The starting design is an 85-residue minibinder that lies against an exposed strand of its target, a bacterial MPN domain-containing protein.

Target sequence: MVAEGPEVVSYGSDAISPEAAYACLRPVLDDRPTEEFWVLLLDGRHRVLGLAQVTVGTLTASLVHPREVFGPAIRLGAAGLIVAHNHPSGDPEPSTEDLEVTRRLLEVGKLVGIPLLDHLVMGDGSFVSLRRRMGF

Starting design: LRPGQEVIVIVRKDGRPVFIYFPRLDENRTVVIEIKVPGDYEVEVFVGDPDKPRAKTSIKLPVAARVKLTLKGDKLTAEVTPLPQ

Structure prediction before any mutation:
């Protein structure tokens, strides 16, 4: 199955399921040669407000600071967020560092009132939902 | 405005935000973003005030592109370079 590179990212759609979130994130994360970290910003009905790129520079996903994730969410009035990053290797299996950053973002989300709803690790045509893997 | 200052770049399609970036200005008041989806967009830059853009411009991208945005006073200029295919 080949997802067409759509001329339009799916905005305003319900993105709460991992499969729906994956479809929204593929246009920005498919086939990237370097690791990128993105935030899918959601309103109170789980509709997509937009996709925000976190600048990772020389950082891995495990070193992303919560302020780089939640700053955008606060500024844009998001009610929740889903984060995603890619593994250029094509293997979506999460690292221990991916699990640690997820726990950290979950805790900060609780404190600021903007819950982290999922973390997708994106491979070549596949993904792992850390919500499903970790049970949150 | 000074080098390293964070700005908000909102890319809109048909009035709706589609991509958001939080880049930092370089010494030339320039930021660089990559837009991977072809399309016609309005690009807004916000400095400090999230409700009122400092400057905006329109771009037409027939292909995925690197977009270099330079802020000169209340004007925003965009230099578009196609991404390698």
């Amino acid at each position: 199955m080949v997802a067409e590179g759509p001329e339009v990212v799916s905005y305003g759609s319900d993105a709460i399921s991992p499969e729906a979130a994956y479809a929204c994130l593929r246009p920005v994360l498919d086939d990237r040669p370097t690791e990128e970290f993105w935030v899918l910003l959601l309103d109170g009905r789980h509709r997509v407000l937009g996709l925000a790129q976190v600048t990772v520079g020389t950082l891995t996903a495990s070193l992303v600071h919560p302020r780089e994730v939640f700053g955008p969410a606060i500024r844009l009035g998001a009610a929740g967020l889903i984060v995603a990053h890619n593994h250029p290797s094509g293997d979506p299996e999460p690292s221990t560092e991916d699990l640690e950053v997820t726990r950290r973002l979950l805790e900060v989300g609780k404190l600021v009132g903007i819950p982290l709803l999922d973390h997708l690790v994106m491979g070549d045509g596949s993904f792992v939902s850390l919500r499903r893997r970790m049970g949150f | 405005l000074r080098p390293g200052q964070e700005v908000i770049v909102i890319v809109r399609k048909d009035g709706r935000p589609v991509f958001i970036y939080f880049p930092r200005l370089d010494e030339n008041r320039t930021v660089v973003i990559e837009i991977k989806v072809p399309g016609d967009y309005e690009v807004e830059v916000f400095v400090g005030d999230p409700d009122k853009p400092r400057a905006k411009t329109s771009i037409k991208l027939p292909v995925a592109a690197r977009v270099k945005l330079t802020l000169k006073g209340d004007k925003l200029t965009a230099e578009v370079t196609p991404l390698p295919q």

The binder's second strand pairs with the target through backbone hydrogen bonds, from Val18 and Ile20 to target Leu51 and Gln53. On one side, binder Phe19, Glu34 and Lys36 meet the region around target Val28 and Arg32. On the other, binder Ile8, Ile20 and Phe22 face a target helix bearing Pro72, Arg75 and Leu76. All structures and binding outcomes here are computed predictions, not laboratory measurements. Each round mutates the working design, meaning the best one so far.

## Round 1: Y21K+E34F+K36R

Binder Tyr21 rests against target Trp38 and Gln53, Glu34 forms a salt bridge with target Arg32, and Lys36 hydrogen-bonds to the backbone of target Val28. Applied to the starting design, Y21K+E34F+K36R is predicted to disfavor binding. The variant has no reliable placement, so contacts cannot assign blame, and it is dropped.

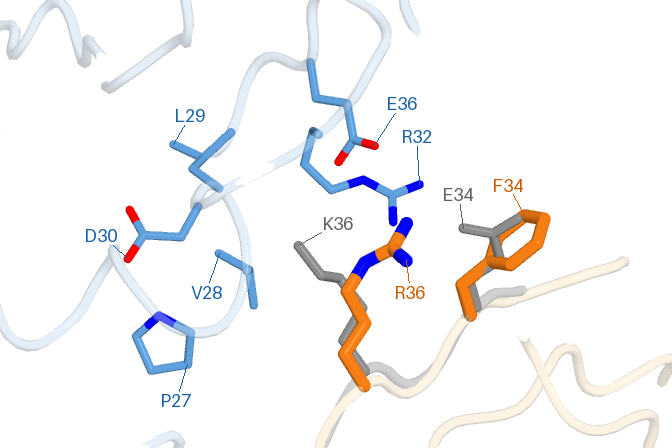
K36R and E34F overlaid on the earlier pose near target Val28, Arg32 and Glu36, with old side chains gray, new ones orange and target residues blue. Here and below, any dashes link polar atoms that lie close in one sampled model; a bond that most other predictions lack is treated as absent in the text.

## Round 2: V18A

Binder Val18, in the second strand, shares a backbone hydrogen bond with target Leu51. Predicted binding strength for V18A is higher than for the working design. Alanine keeps that bond, so the gain may come from removing a branched side chain that fits awkwardly beside the target. V18A is carried forward.

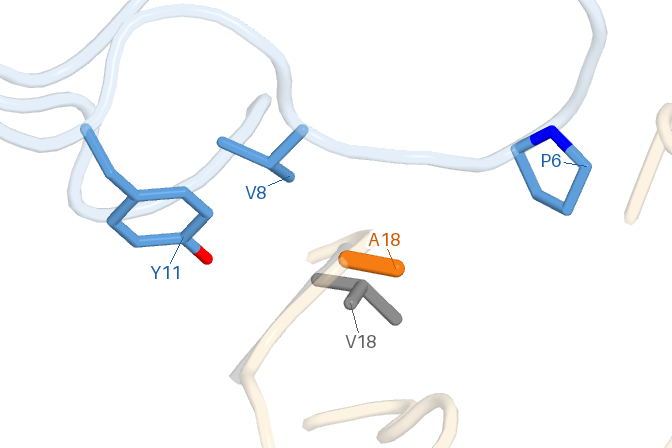
V18A with target Pro6, Val8 and Tyr11.

## Round 3: I8M

Ile8, in the binder's first strand, leans on target Arg75. The I8M mutation enhances modelled affinity and is kept. Methionine touches the same residue, but its longer, unbranched chain perhaps lies more comfortably along the arginine's hydrocarbon stem.

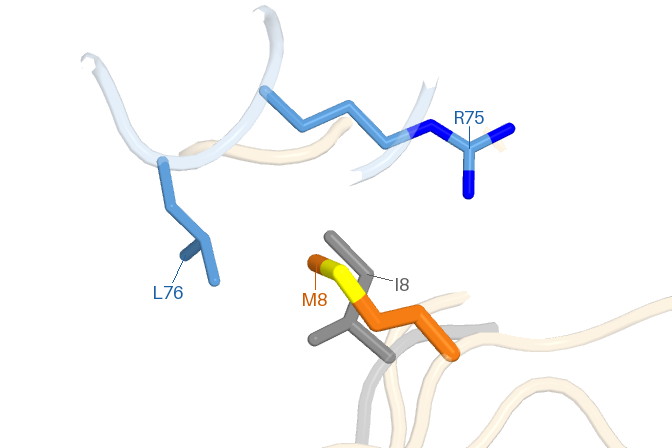
I8M beside target Arg75 and Leu76.

## Round 4: E34Y

Glu34, in the binder's third strand, pairs its negative charge with target Arg32. With E34Y in place, predicted binding falls sharply. The binder adopts a different pose, with Tyr34 against target Gly5, Pro6 and Glu7 and backbone bonds to Pro6 and Val8. Losing the salt bridge probably removes an anchor for the original arrangement, so Glu34 stays.

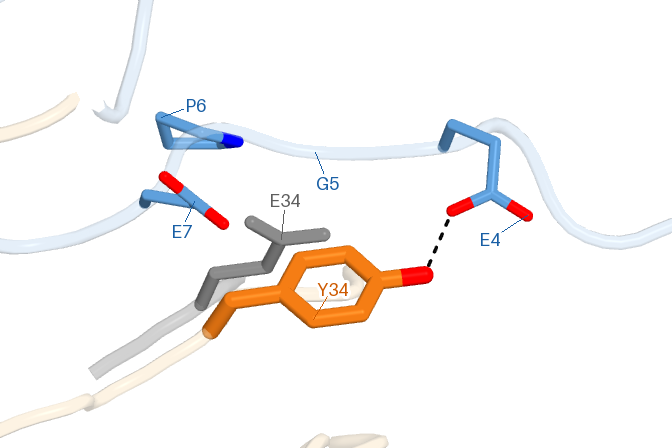
E34Y near target Gly5, Pro6 and Glu7, with the old binder overlaid on the new pose.

## Round 5: F19W

Binder Phe19, on the pairing strand, nestles against target Val28 and Leu51. Applied to the working design, F19W strongly disfavors computed binding. Tryptophan still reaches target Val28 but trades Leu51 for Trp38, suggesting that the double ring cannot sit where the single ring does. Phe19 is retained.

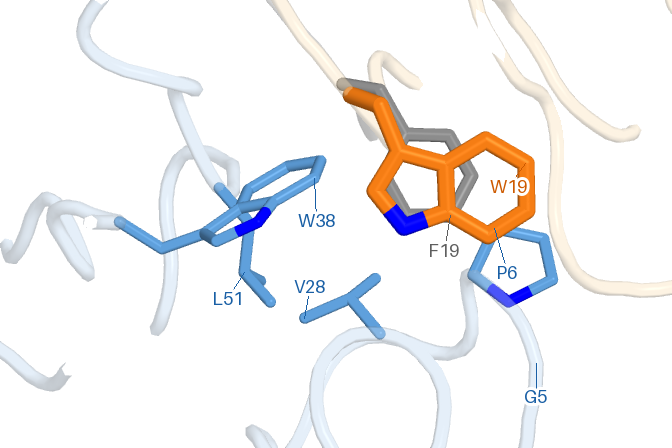
F19W among target Val28, Trp38 and Leu51.

## Round 6: P17K+F22W+E34L

Binder Pro17 grazes target Leu49 and Gly50, Phe22 rests on target Pro72, and Glu34 pairs with target Arg32. Predicted binding strength for P17K+F22W+E34L is far lower than for the working design. No dependable pose emerges, and the set is discarded. The missing salt bridge is a plausible cause, though the other mutations may contribute.

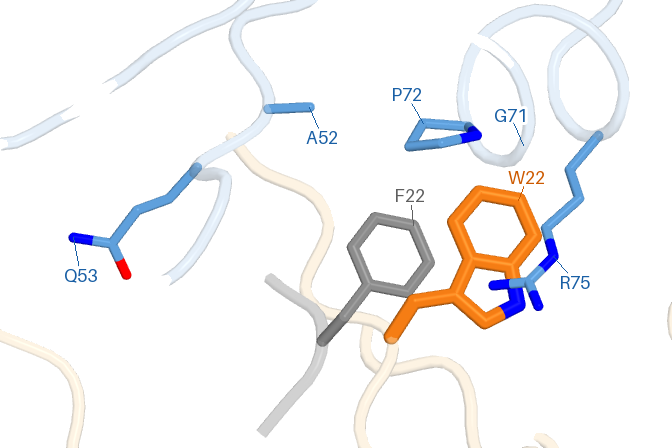
F22W overlaid on the earlier pose near target Gln53, Pro72 and Arg75.

## Round 7: F22M

Phe22 sits in the loop after the binder's pairing strand, against target Pro72. The F22M mutation enhances predicted affinity and joins the working design. Methionine keeps that contact while the pose shifts, bringing binder Met8, Pro17 and Pro50 against target Pro72, Leu76 and Arg75, respectively. Removing the rigid ring seems to let the binder settle onto the helix.

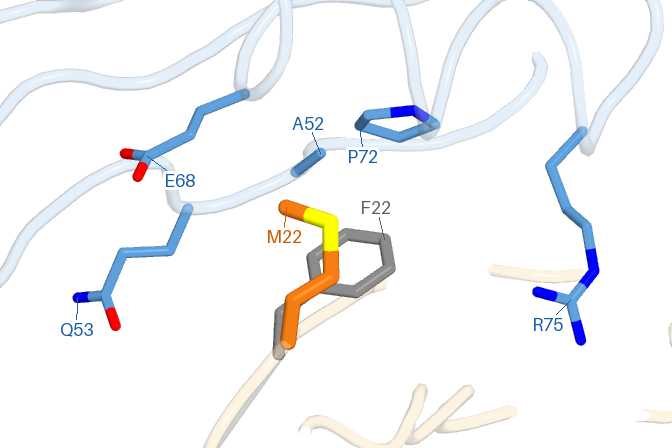
F22M with target Gln53, Glu68, Pro72 and Arg75.

## Round 8: I10H

Ile10, in the binder's first strand, only brushes target Leu76. With I10H in place, modelled binding drops steeply. The variant cannot be placed with confidence. A polar ring may suit this greasy spot poorly or disturb the binder's own sheet, so even a light contact is no guarantee of tolerance. Ile10 stays.

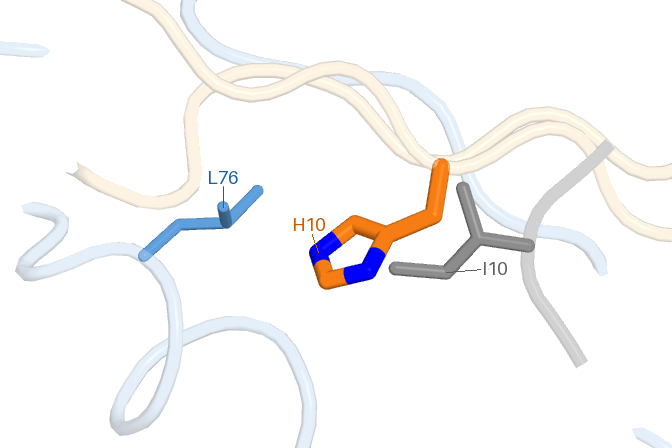
I10H beside target Leu76.

## Round 9: P50R

Pro50, in a binder loop, lies against target Arg75. Applied to the working design, P50R is predicted to be binding-neutral. A hydrogen bond to Arg75 involving the backbone replaces the packing, apparently an even trade. The mutation is not adopted.

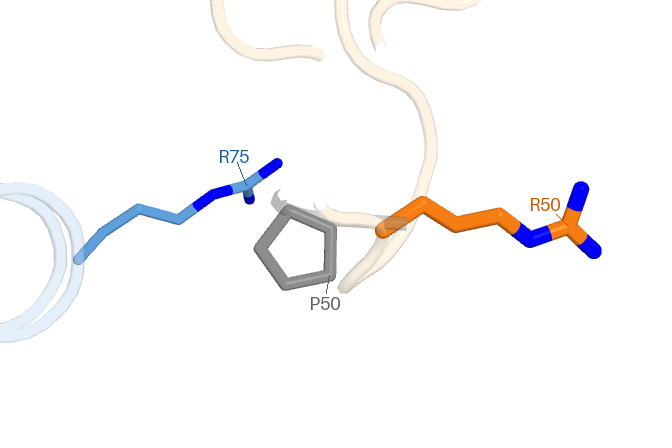
P50R beside target Arg75.

## Round 10: E34R

Binder Glu34 is attracted to target Arg32 but also lies near the negative target Glu36. Computed binding strength for E34R is far lower than for the working design. The binder moves to another pose, where Arg34 forms a salt bridge with target Glu7 and backbone bonds with Val8 and Ser10. As with tyrosine, new contacts seem unable to replace the Arg32 pairing. Glu34 remains.

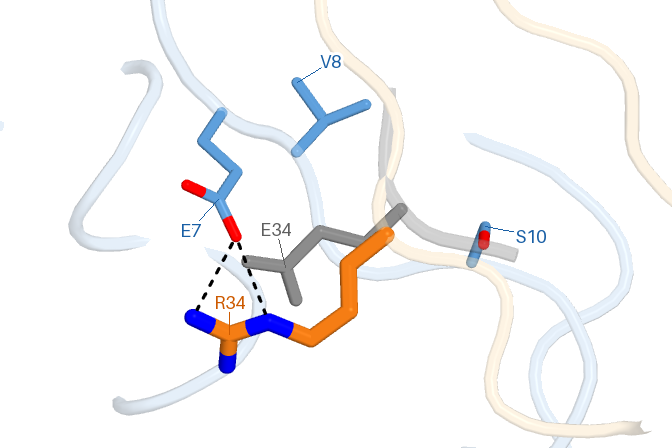
E34R near target Glu7, Val8 and Ser10, with the old binder overlaid on the new pose.

## Round 11: A18I

Binder Ala18 holds target Leu51 through its backbone. The A18I mutation greatly reduces predicted affinity and is rejected. The pose is uncertain, but isoleucine, like the original valine, branches at its first side-chain carbon. Bulk so close to the backbone may obstruct strand pairing.

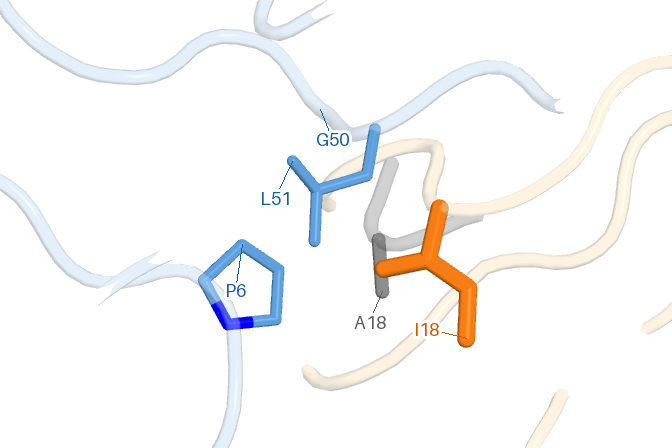
A18I overlaid on the earlier pose near target Pro6, Gly50 and Leu51.

## Round 12: I20D

Binder Ile20 makes backbone bonds to target Leu51 and Gln53 while fitting against Gly50, Ala52 and Leu76. With I20D in place, expected binding falls a long way. No trustworthy pose results. Aspartate would put a charge into a nonpolar patch, probably giving up water without finding a partner. Ile20 is kept.

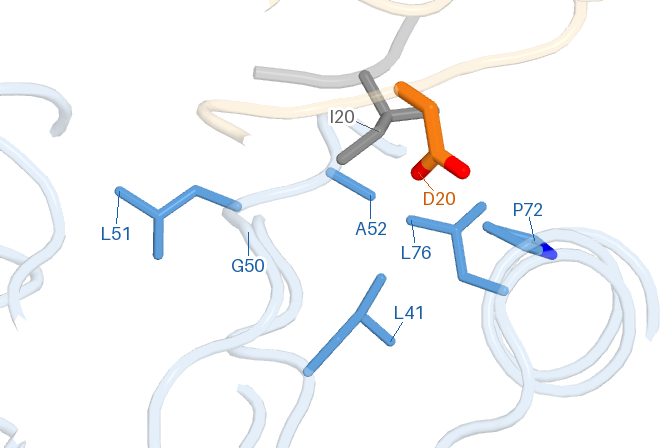
I20D overlaid on the earlier pose near target Gly50, Ala52 and Leu76.

## Round 13: A18R

Binder Ala18 carries just a methyl group beside its backbone bond to target Leu51. Applied to the working design, A18R leaves predicted binding about the same. The bond survives, and binder Glu34 no longer lies close to target Glu36. Arginine is large but slender near the backbone, which suggests that early branching matters more here than overall size. Ala18 stays.

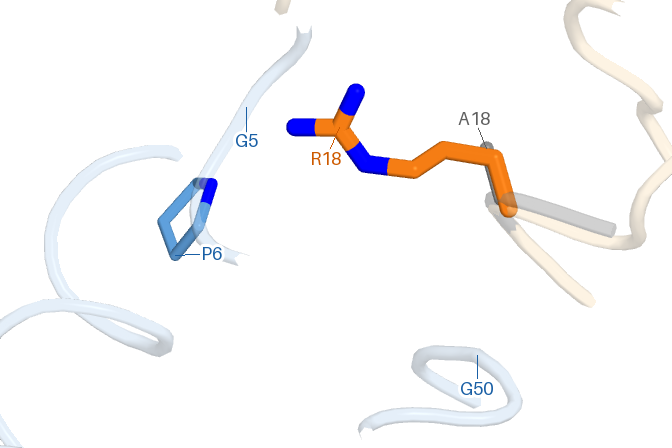
A18R with target Gly5, Pro6 and Gly50.

## Round 14: D49E

Asp49, in a binder loop, makes glancing contact with target Arg75. Modelled binding strength for D49E is about level with the working design. Glutamate likewise only skims Arg75, so its extra length seems to add nothing. Binder Glu34 again parts from target Glu36 without evident benefit, and Asp49 is retained.

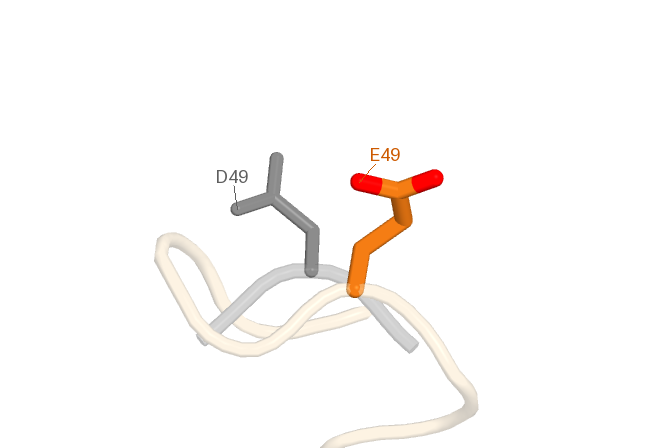
D49E, with no target residue near enough to be drawn.

## Round 15: M22S

Binder Met22 rests on target Pro72. The M22S mutation is roughly neutral for predicted affinity. Serine gives up that contact and merely brushes target Thr55. This suggests that F22M helps more by removing the ring than by adding methionine. The working design keeps Met22.

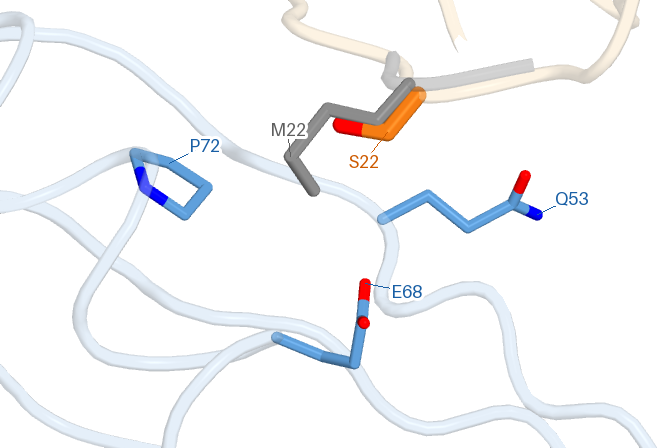
M22S with target Gln53, Glu68 and Pro72.

## Round 16: I20H+V37M+D49W

Binder Ile20 covers target Gly50, Ala52 and Leu76, while binder loop residues Val37 and Asp49 lightly touch target Pro27 and Arg75, respectively. With I20H+V37M+D49W in place, computed binding falls heavily. The variant lacks a convincing pose and is dropped. A polar residue at position 20 is the natural suspect after I20D, but this round does not isolate it.

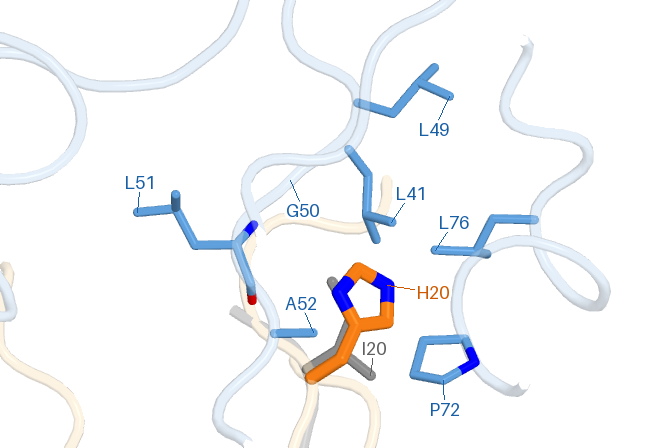
I20H among target Leu41, Gly50, Ala52 and Leu76.

## Round 17: M8F+K36R+F46Y

Binder Met8 contacts target Pro72 and Arg75, and Phe46, in the binder's fourth strand, just reaches that arginine. Binder Lys36 touches target Val28 and Arg32, bonds to the Val28 backbone and forms a salt bridge with target Glu36. Applied to the working design, M8F+K36R+F46Y favors predicted binding, and all three are carried forward.

Phe8 adds target Leu76 to its contacts, Tyr46 lies more fully against target Arg75, and Arg36 preserves the lysine's interactions. Binder Glu34 also moves clear of target Glu36. Better coverage of the helix is a likely explanation, though no single mutation can be credited.

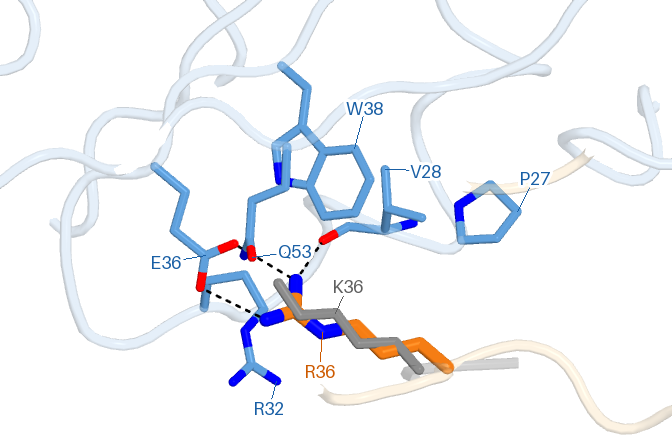
K36R with target Val28, Arg32 and Glu36.

## Round 18: Y21Q

Tyr21, at the end of the binder's pairing strand, lies against target Gln53. Predicted binding strength for Y21Q is lower than for the working design. Glutamine keeps the contact and adds a hydrogen bond to Gln53, while binder Glu6 gains a salt bridge with target Arg67. These contacts do not explain the loss, though exposed polar bonds may be worth less than a broad aromatic surface. Tyr21 stays.

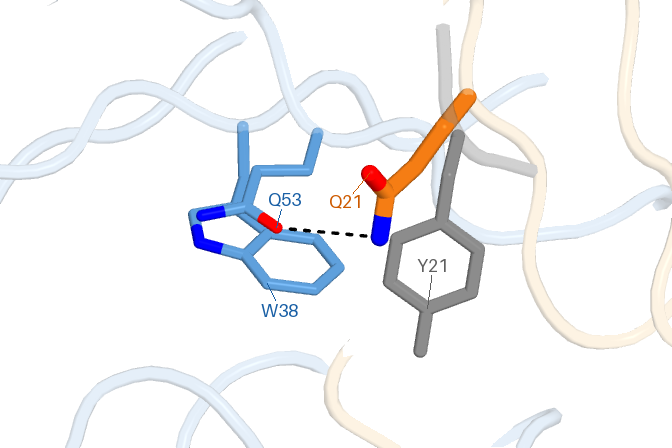
Y21Q beside target Trp38 and Gln53.

## Round 19: F8Y+R16W+Y46A

Binder Phe8 spans target Pro72, Arg75 and Leu76, binder Tyr46 leans on the same arginine, and binder Arg16 has no consistent target partner. The F8Y+R16W+Y46A combination reduces modelled affinity and is set aside. Trp16 reaches target Pro6 and Leu49, but Ala46 loses its hold on the target. Target Leu76 loses binder residues 8 and 17 while gaining Pro50. Thinner packing on the helix may outweigh the additions, although the mutations cannot be judged separately.

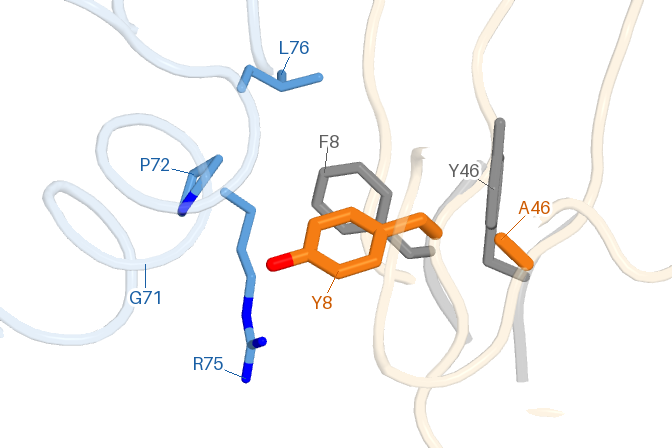
F8Y and Y46A near target Pro72, Arg75 and Leu76.

## The resulting design and its lessons

The best design comes from round 17. It carries I8F+V18A+F22M+K36R+F46Y relative to the start, is predicted to bind far better, and has a confidently modelled interface.

Final design: LRPGQEVFVIVRKDGRPAFIYMPRLDENRTVVIEIRVPGDYEVEVYVGDPDKPRAKTSIKLPVAARVKLTLKGDKLTAEVTPLPQ

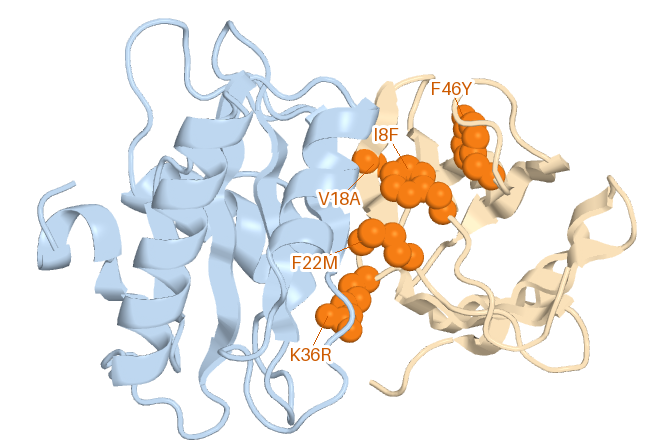
The whole final complex, with the target pale blue, the binder pale orange and side chains that differ from the start as orange spheres.

The predictions favor a binder strand that pairs with target Leu51 and Gln53 and carries well-fitted, largely nonpolar side chains. Binder Phe19 meets target Val28 and Leu51, Ile20 covers target Gly50, Ala52 and Leu76, and Tyr21 rests on target Gln53. Binder position 18 prefers a side chain without early branching, and position 22 does well with methionine or serine.

On one flank, the predictions favor acidic Glu34 opposite target Arg32, with a positive residue at binder position 36 reaching target Val28 and Glu36. On the other, they favor broad packing over target Pro72, Arg75 and Leu76, supplied here by binder Phe8, Pro17, Met22 and Tyr46.

The changes to avoid in the binder are replacing Glu34, putting a charge at position 20 or histidine at 10, enlarging Phe19 to tryptophan, trading Tyr21 for glutamine, and placing valine or isoleucine at 18. The single mutations tried at loop positions 49 and 50 make little predicted difference, so the paired strand and its two flanks deserve attention first.